Substitutions in a nanobody modelled against a DUF3297 family protein

The starting design is a 118-residue nanobody, modelled with its three CDR loops and some framework against strands and loops of a DUF3297 family protein from Oxalobacteraceae. All structures and outcomes here are computed, not measured.

Target sequence: MNDTTHRPLFPDRLSIDPRSPYYNAAIFEHDVGIKLNDKERSDVEEYCISEGWVRVPAGKALDRKGNPLLMKVKGKVEPYYR

Starting nanobody: QVKLEESGGGLVQAGGSLRLSCAASGRTFSSYFMGWFRQTPGKERELVAAIDGDGDDIHYADSVKGRFTISRDNAKSTVYLQMNSLKPEDTAVYYCAAFDSERYEDYWGPGTQVTVSS

Predicted complex (target, then binder):
């Protein structure tokens, strides 16, 4: 096998939170970018391609545990390796 | 710009109910996350409830879960907080907030007082 690429295929759903069932350490060994509706977003903490959303902080709001409140933004999701 | 105005606050006995409304004017309402926060003197504002643009993603503070319900009517550019089984601990100024996720900008109303007597 002569494939020299070691970058995993992007899953349908992916989270940067290591406690999430959608976390994938192998992907995060690489520099990951996310586009929503063809526009780069730097604030994405989770995405789902088939459902068409990203999860991002809602301004400066905090959840009940003091973490940023995450809310969905709908659209066409495109993860990529920089 | 978005302007927000809360209404429906007031004095109520413990165990009672109130419904808060927040009217939004300005840009497209359905593109904003909306939230209710509350604040007592000397404390920071705390999240009560939040709702996404189409009403599918809803969050509540543990202290109000099961008692409060957030909803929105995008046709009327209005977000609501139905507050049931009110407790004296719910006494606070309640603020409506709108969040522009693309610009990381927060908009706040002037607040409405809710007072729950024992």

Numbering runs sequentially along each chain, without an antibody scheme. The binder's Phe33, in CDR1, rests on target Val56, Ala58 and the strand from Met71 to Val73. CDR2 follows that strand, with Asp54 and Asp56 forming salt bridges to target Lys74, while CDR3 reaches target Arg41 and the loop from Ala58 to Ala61.

Each trial alters the best design so far, called the reference. Residues belong to the binder unless marked as the target's.

Trial 1. Ile51 in CDR2 grazes target Met71, and Tyr104 in CDR3 has no steady partner. How does I51Y/Y104R alter modelled recognition of the target?

Prediction: Recognition worsens. Arg104 bonds with target Ser42 and Asp43 but lies near the like-charged target Arg41, and Tyr51 makes no steady contact. The binder shifts and Asp54 loses its salt bridge, which may outweigh the gains.

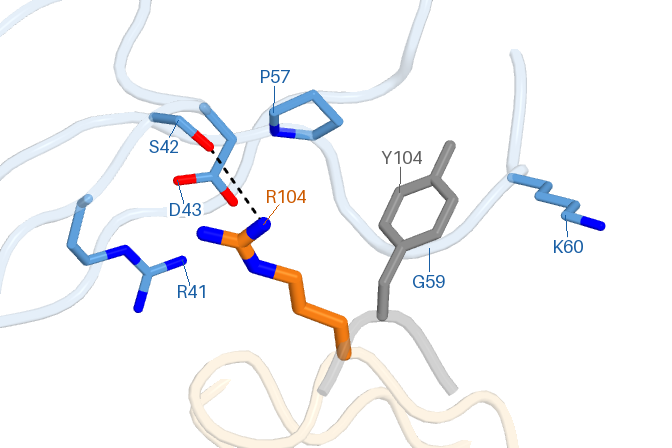
Y104R near target Arg41, Ser42 and Asp43, with the old side chain gray, the new one orange and target residues blue. Throughout, dashed lines are the polar contacts of just the one model drawn; the text goes by what most predictions agree on, which may be fewer bonds.

Trial 2. In CDR3, Phe99 lies against target Ala58 and Ala61, and Ser101 makes a backbone hydrogen bond to target Arg41. True or false: F99S/S101I weakens predicted binding.

Prediction: True, by a wide margin. The binder has no reliable placement. Losing the ring that covers the alanines is a plausible cause, though Ile101 may contribute.

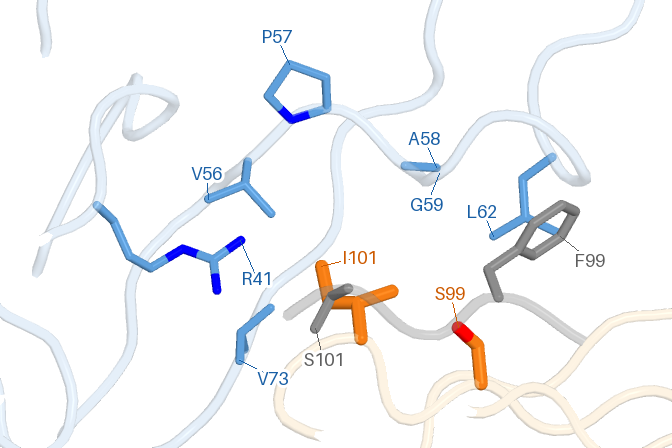
F99S/S101I with target Arg41, Ala58 and Val73.

Trial 3. Asp57 in CDR2 touches target Met71 and hydrogen-bonds to the backbone of target Lys72, while Phe99 covers the target's alanines. Is modelled binding impaired by D57Y/F99R?

Prediction: Yes, severely. No convincing complex forms. Tyrosine may be too large for the backbone bond, and arginine may suit the nonpolar patch poorly.

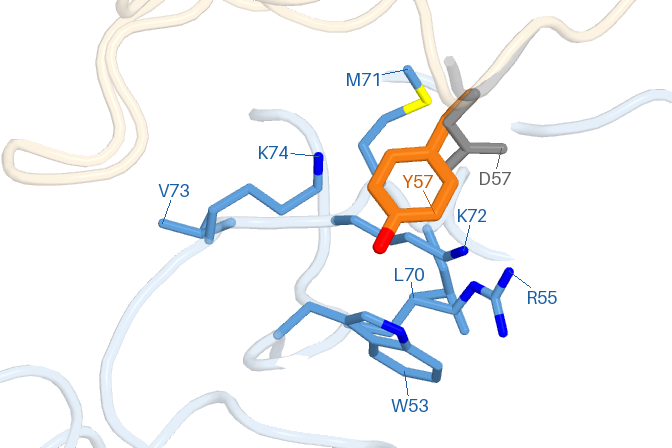
D57Y laid onto the reference pose, near target Met71 and Lys72.

Trial 4. Ala50 in CDR2 touches target Met71, and Phe99 sits on target Ala58 and Ala61. Any predicted binding penalty from A50I/F99Y?

Prediction: None; it's a bonus, and this becomes the reference. Ile50 stays on the methionine, perhaps filling the space better, while Tyr99 covers target Ala58 and Gly59. Phe37 and Trp108 now reach target Lys60, although Asp106 loses its bond to that residue's backbone. Either substitution could be responsible.

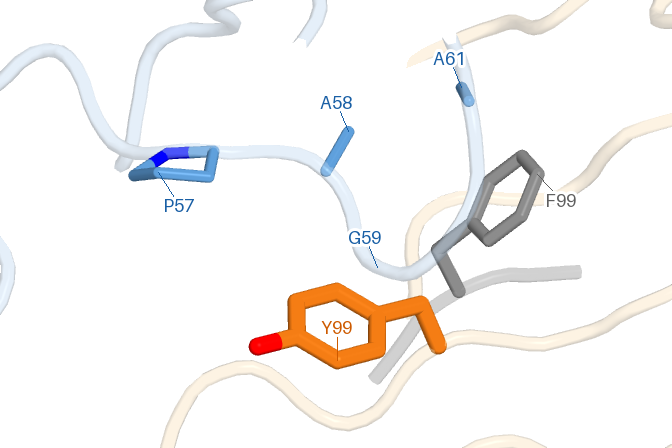
F99Y beside target Ala58, Gly59 and Ala61.

Trial 5. Ile51 only brushes target Met71. Choose one label for the computed effect of I51W: beneficial, detrimental, or neutral.

Prediction: Strongly detrimental. Trp51 adds no contact, and Asp54 loses target Lys74, as it did alongside Tyr51. A bulky ring here may displace CDR2.

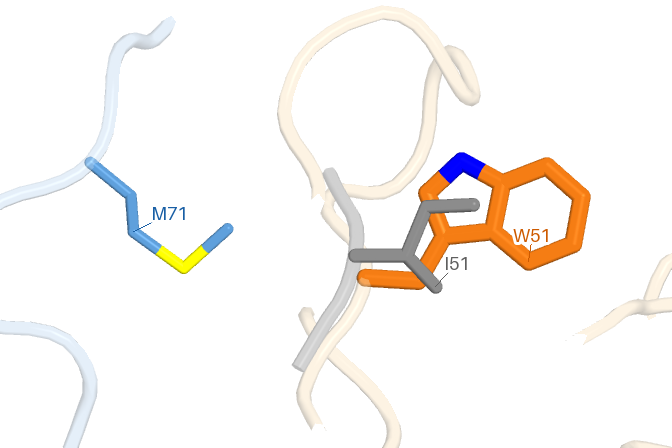
I51W near target Met71.

Trial 6. Phe33 spans target Val56, Ala58, Met71 and Val73, and Ile50 adjoins the same methionine. Does F33L/I50V cost anything in predicted binding?

Prediction: Yes, binding is lost to a clear degree. Leu33 reaches neither target valine. Val50 adds target Leu69, but Phe37 and Trp108 leave target Lys60. Smaller side chains probably fill this surface less well, despite new hydrogen bonds from CDR3.

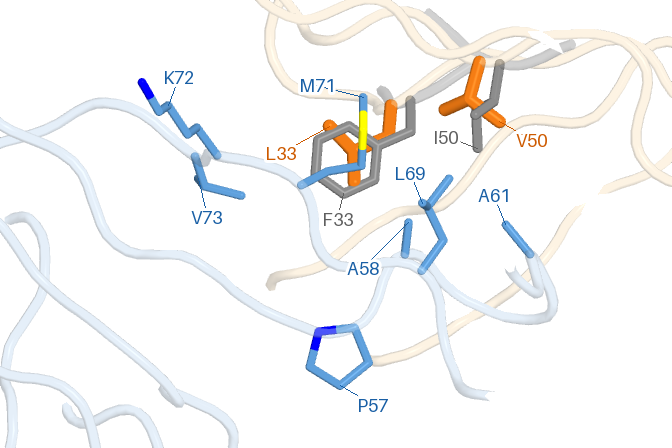
F33L/I50V among target Ala58, Leu69, Met71 and Val73.

Trial 7. Phe33 and Ile50 share the nonpolar surface around target Met71. How does F33Y/I50A alter modelled recognition?

Prediction: Recognition worsens sharply, and the binder's position becomes uncertain. Ala50 was tolerated at the start, so suspicion falls on burying a hydroxyl at position 33, though the effects are not separated.

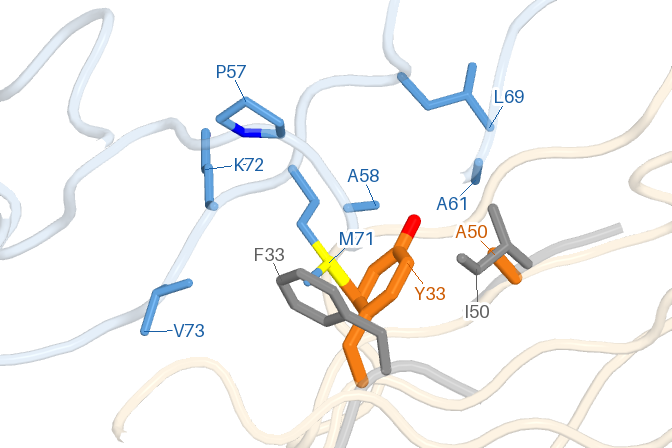
F33Y/I50A around target Ala58, Met71 and Val73.

Trial 8. Asp56 pairs with target Lys74, and the Ser101 backbone bonds to target Arg41. True or false: D56S/S101D weakens predicted binding.

Prediction: True, greatly. The model finds no dependable arrangement. Serine cannot keep the salt bridge, and Asp101 may bring charge too close to the target's valines.

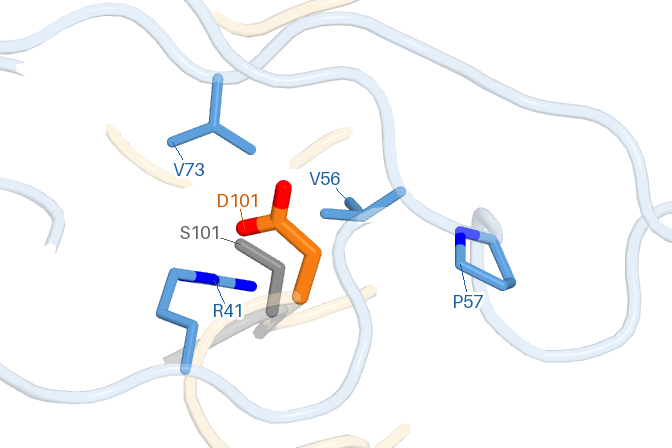
S101D laid onto the reference pose, near target Arg41, Val56 and Val73.

Trial 9. Ile50 leans on target Met71, and Ser101 holds target Arg41 through its backbone. Is modelled binding impaired by I50V/S101N?

Prediction: Yes, impaired. Asn101 loses that bond and only skims target Arg41, Val56 and Val73. Val50 again adds target Leu69 while Phe37 and Trp108 leave target Lys60, suggesting that the shorter side chain changes how the framework sits.

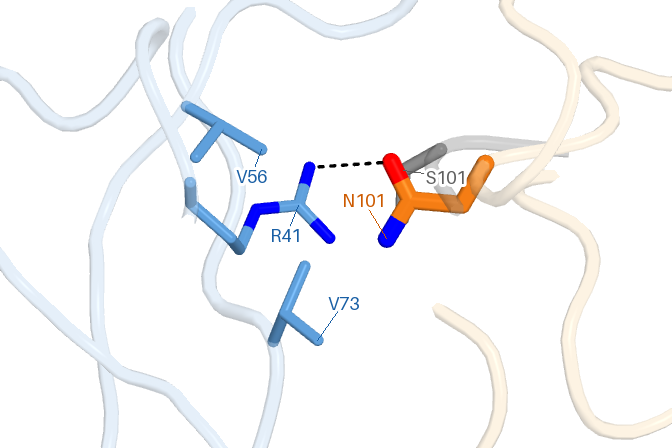
S101N beside target Arg41, Val56 and Val73.

Trial 10. Asp52 in CDR2 lightly touches target Met71 and Lys72. Any predicted binding penalty from D52V?

Prediction: Yes, a heavy one, with no trustworthy placement. Such faint contacts don't explain it, but a branched, nonpolar residue may disturb the loop or sit badly beside the target's backbone.

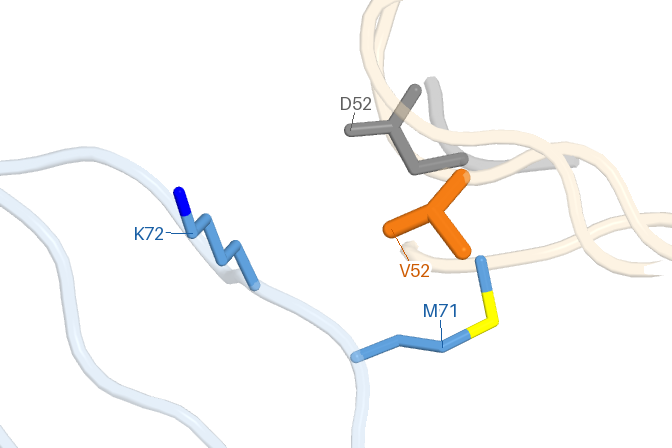
D52V laid onto the reference pose, beside target Met71 and Lys72.

Trial 11. Tyr99 covers target Ala58 and Gly59, and Ser101 bonds to target Arg41. Choose one label for the computed effect of Y99N/S101R: beneficial, detrimental, or neutral.

Prediction: Highly detrimental. The complex is left poorly defined. Asn99 gives up the ring, and Arg101 could be repelled by the target's arginine.

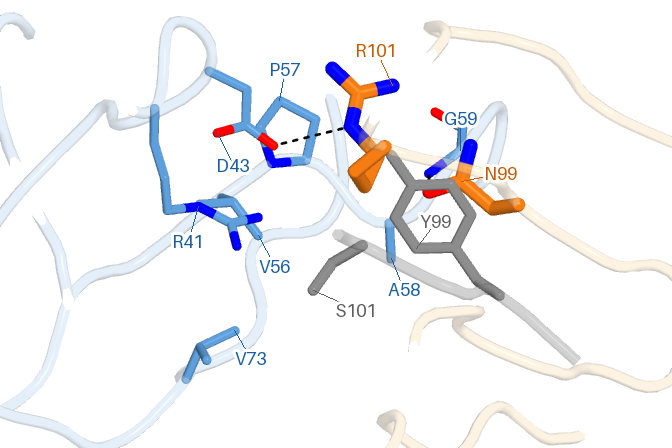
Y99N/S101R with target Arg41, Ala58 and Gly59.

Trial 12. Ser101 contributes through its backbone bond to target Arg41. Does S101V cost anything in predicted binding?

Prediction: No, it gains binding and becomes the reference. Val101 keeps the bond and adds contact with target Val73, so a small nonpolar side chain appears to suit this spot. The earlier isoleucine came with the loss of Phe99 and cannot be judged alone.

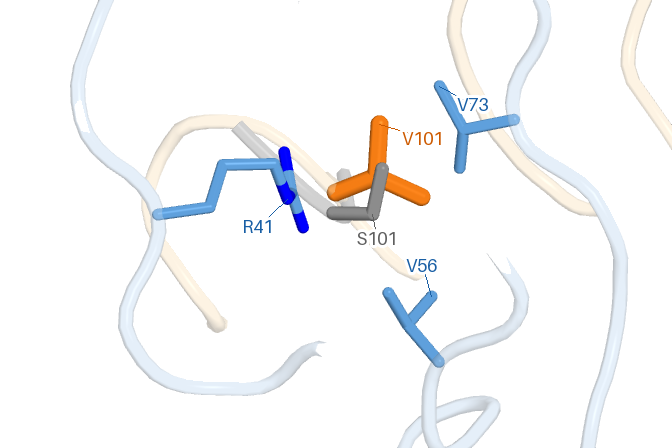
S101V among target Arg41, Val56 and Val73.

Trial 13. Tyr99 lies over target Ala58 and Gly59, and Tyr104 now rests on target Asp43. How does Y99F/Y104E alter modelled recognition?

Prediction: Recognition worsens greatly. Phe99 keeps those contacts and adds target Ala61, but Glu104 has no stable partner and Trp108 leaves target Lys60. Repulsion from the target's aspartate is plausible, though the lost hydroxyl at 99 may also matter.

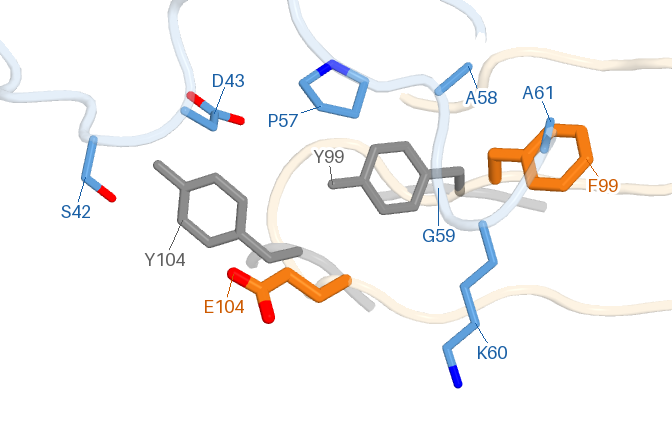
Y99F/Y104E with target Asp43, Ala58, Gly59 and Ala61.

Trial 14. Ile51 grazes target Met71, while Asp57 touches it and bonds to the backbone of target Lys72. True or false: I51L/D57W weakens predicted binding.

Prediction: True, drastically. The binder finds no settled position. As with Tyr57, a large ring probably forfeits the backbone bond, but Leu51 may share the blame.

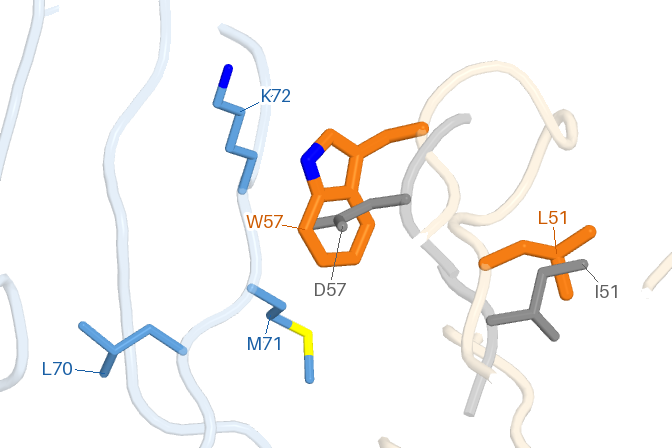
D57W/I51L near target Leu70, Met71 and Lys72.

Trial 15. Asp52 brushes target Met71 and Lys72, and Tyr104 rests on target Asp43. Is modelled binding impaired by D52N/Y104L?

Prediction: Not at all; it's enhanced, and this becomes the reference. Asn52 hydrogen-bonds to the backbone of target Lys72, while Leu104 only skims target Arg41 and Asp43. Phe33 and Asp57 also gain contact. The amide, which can donate a hydrogen bond, seems the likelier cause, but it was not tried alone.

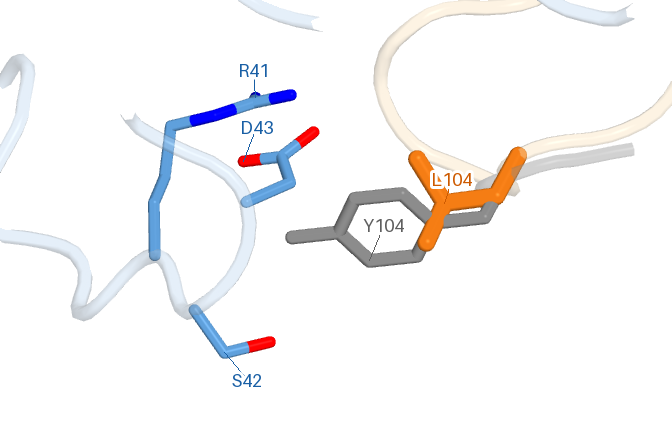
Y104L beside target Arg41, Ser42 and Asp43.

Trial 16. Asp57 lies against target Met71 and Lys72 and bonds to the lysine's backbone. Any predicted binding penalty from D57S?

Prediction: Yes, a large one. Ser57 merely grazes the methionine, and Glu102 loses a salt bridge to target Arg41. Serine is probably too short to reach the backbone, loosening the wider interface.

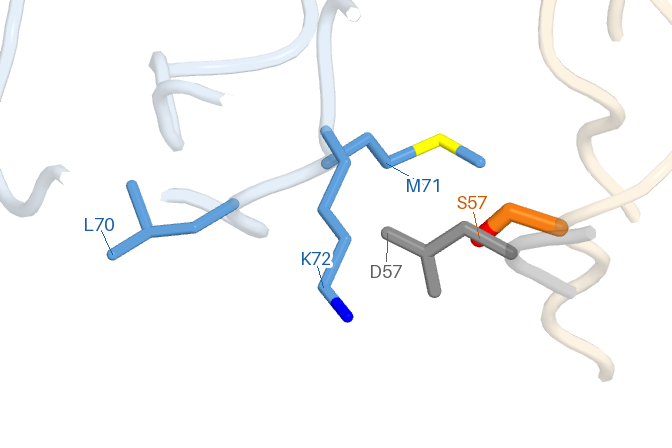
D57S next to target Leu70, Met71 and Lys72.

The best design overall comes from trial 15 and carries A50I/D52N/F99Y/S101V/Y104L. Its interface is modelled confidently, and its predicted binding is far better than the starting design's.

Final nanobody: QVKLEESGGGLVQAGGSLRLSCAASGRTFSSYFMGWFRQTPGKERELVAIINGDGDDIHYADSVKGRFTISRDNAKSTVYLQMNSLKPEDTAVYYCAAYDVERLEDYWGPGTQVTVSS

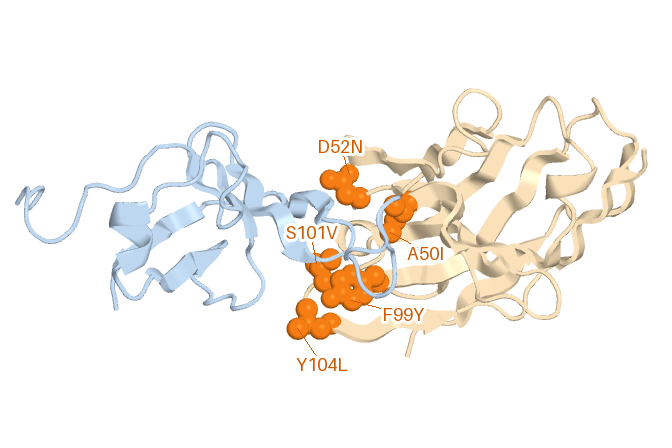
The final complex, target pale blue and binder pale orange, with side chains that differ from the start as orange spheres.

The predictions favor a binder that covers the nonpolar surface around target Met71 and Val73, using Phe33, Ile50 and Val101, and lays an aromatic ring, here Tyr99, over target Ala58 and Gly59. They favor short polar side chains, Asn52 and Asp57, bonding to the backbone of target Lys72. Acidic residues meet the surrounding lysines and arginine: Asp54 and Asp56 pair with target Lys74, and Glu102 with target Lys39 and Arg41.

Single substitutions argue against tryptophan at 51, valine at 52 and serine at 57. Paired substitutions suggest, less firmly, avoiding smaller side chains at 33 and 50, tyrosine at 33, large rings at 57, loss of the acid at 56 or the ring at 99, and charge at 101 or 104.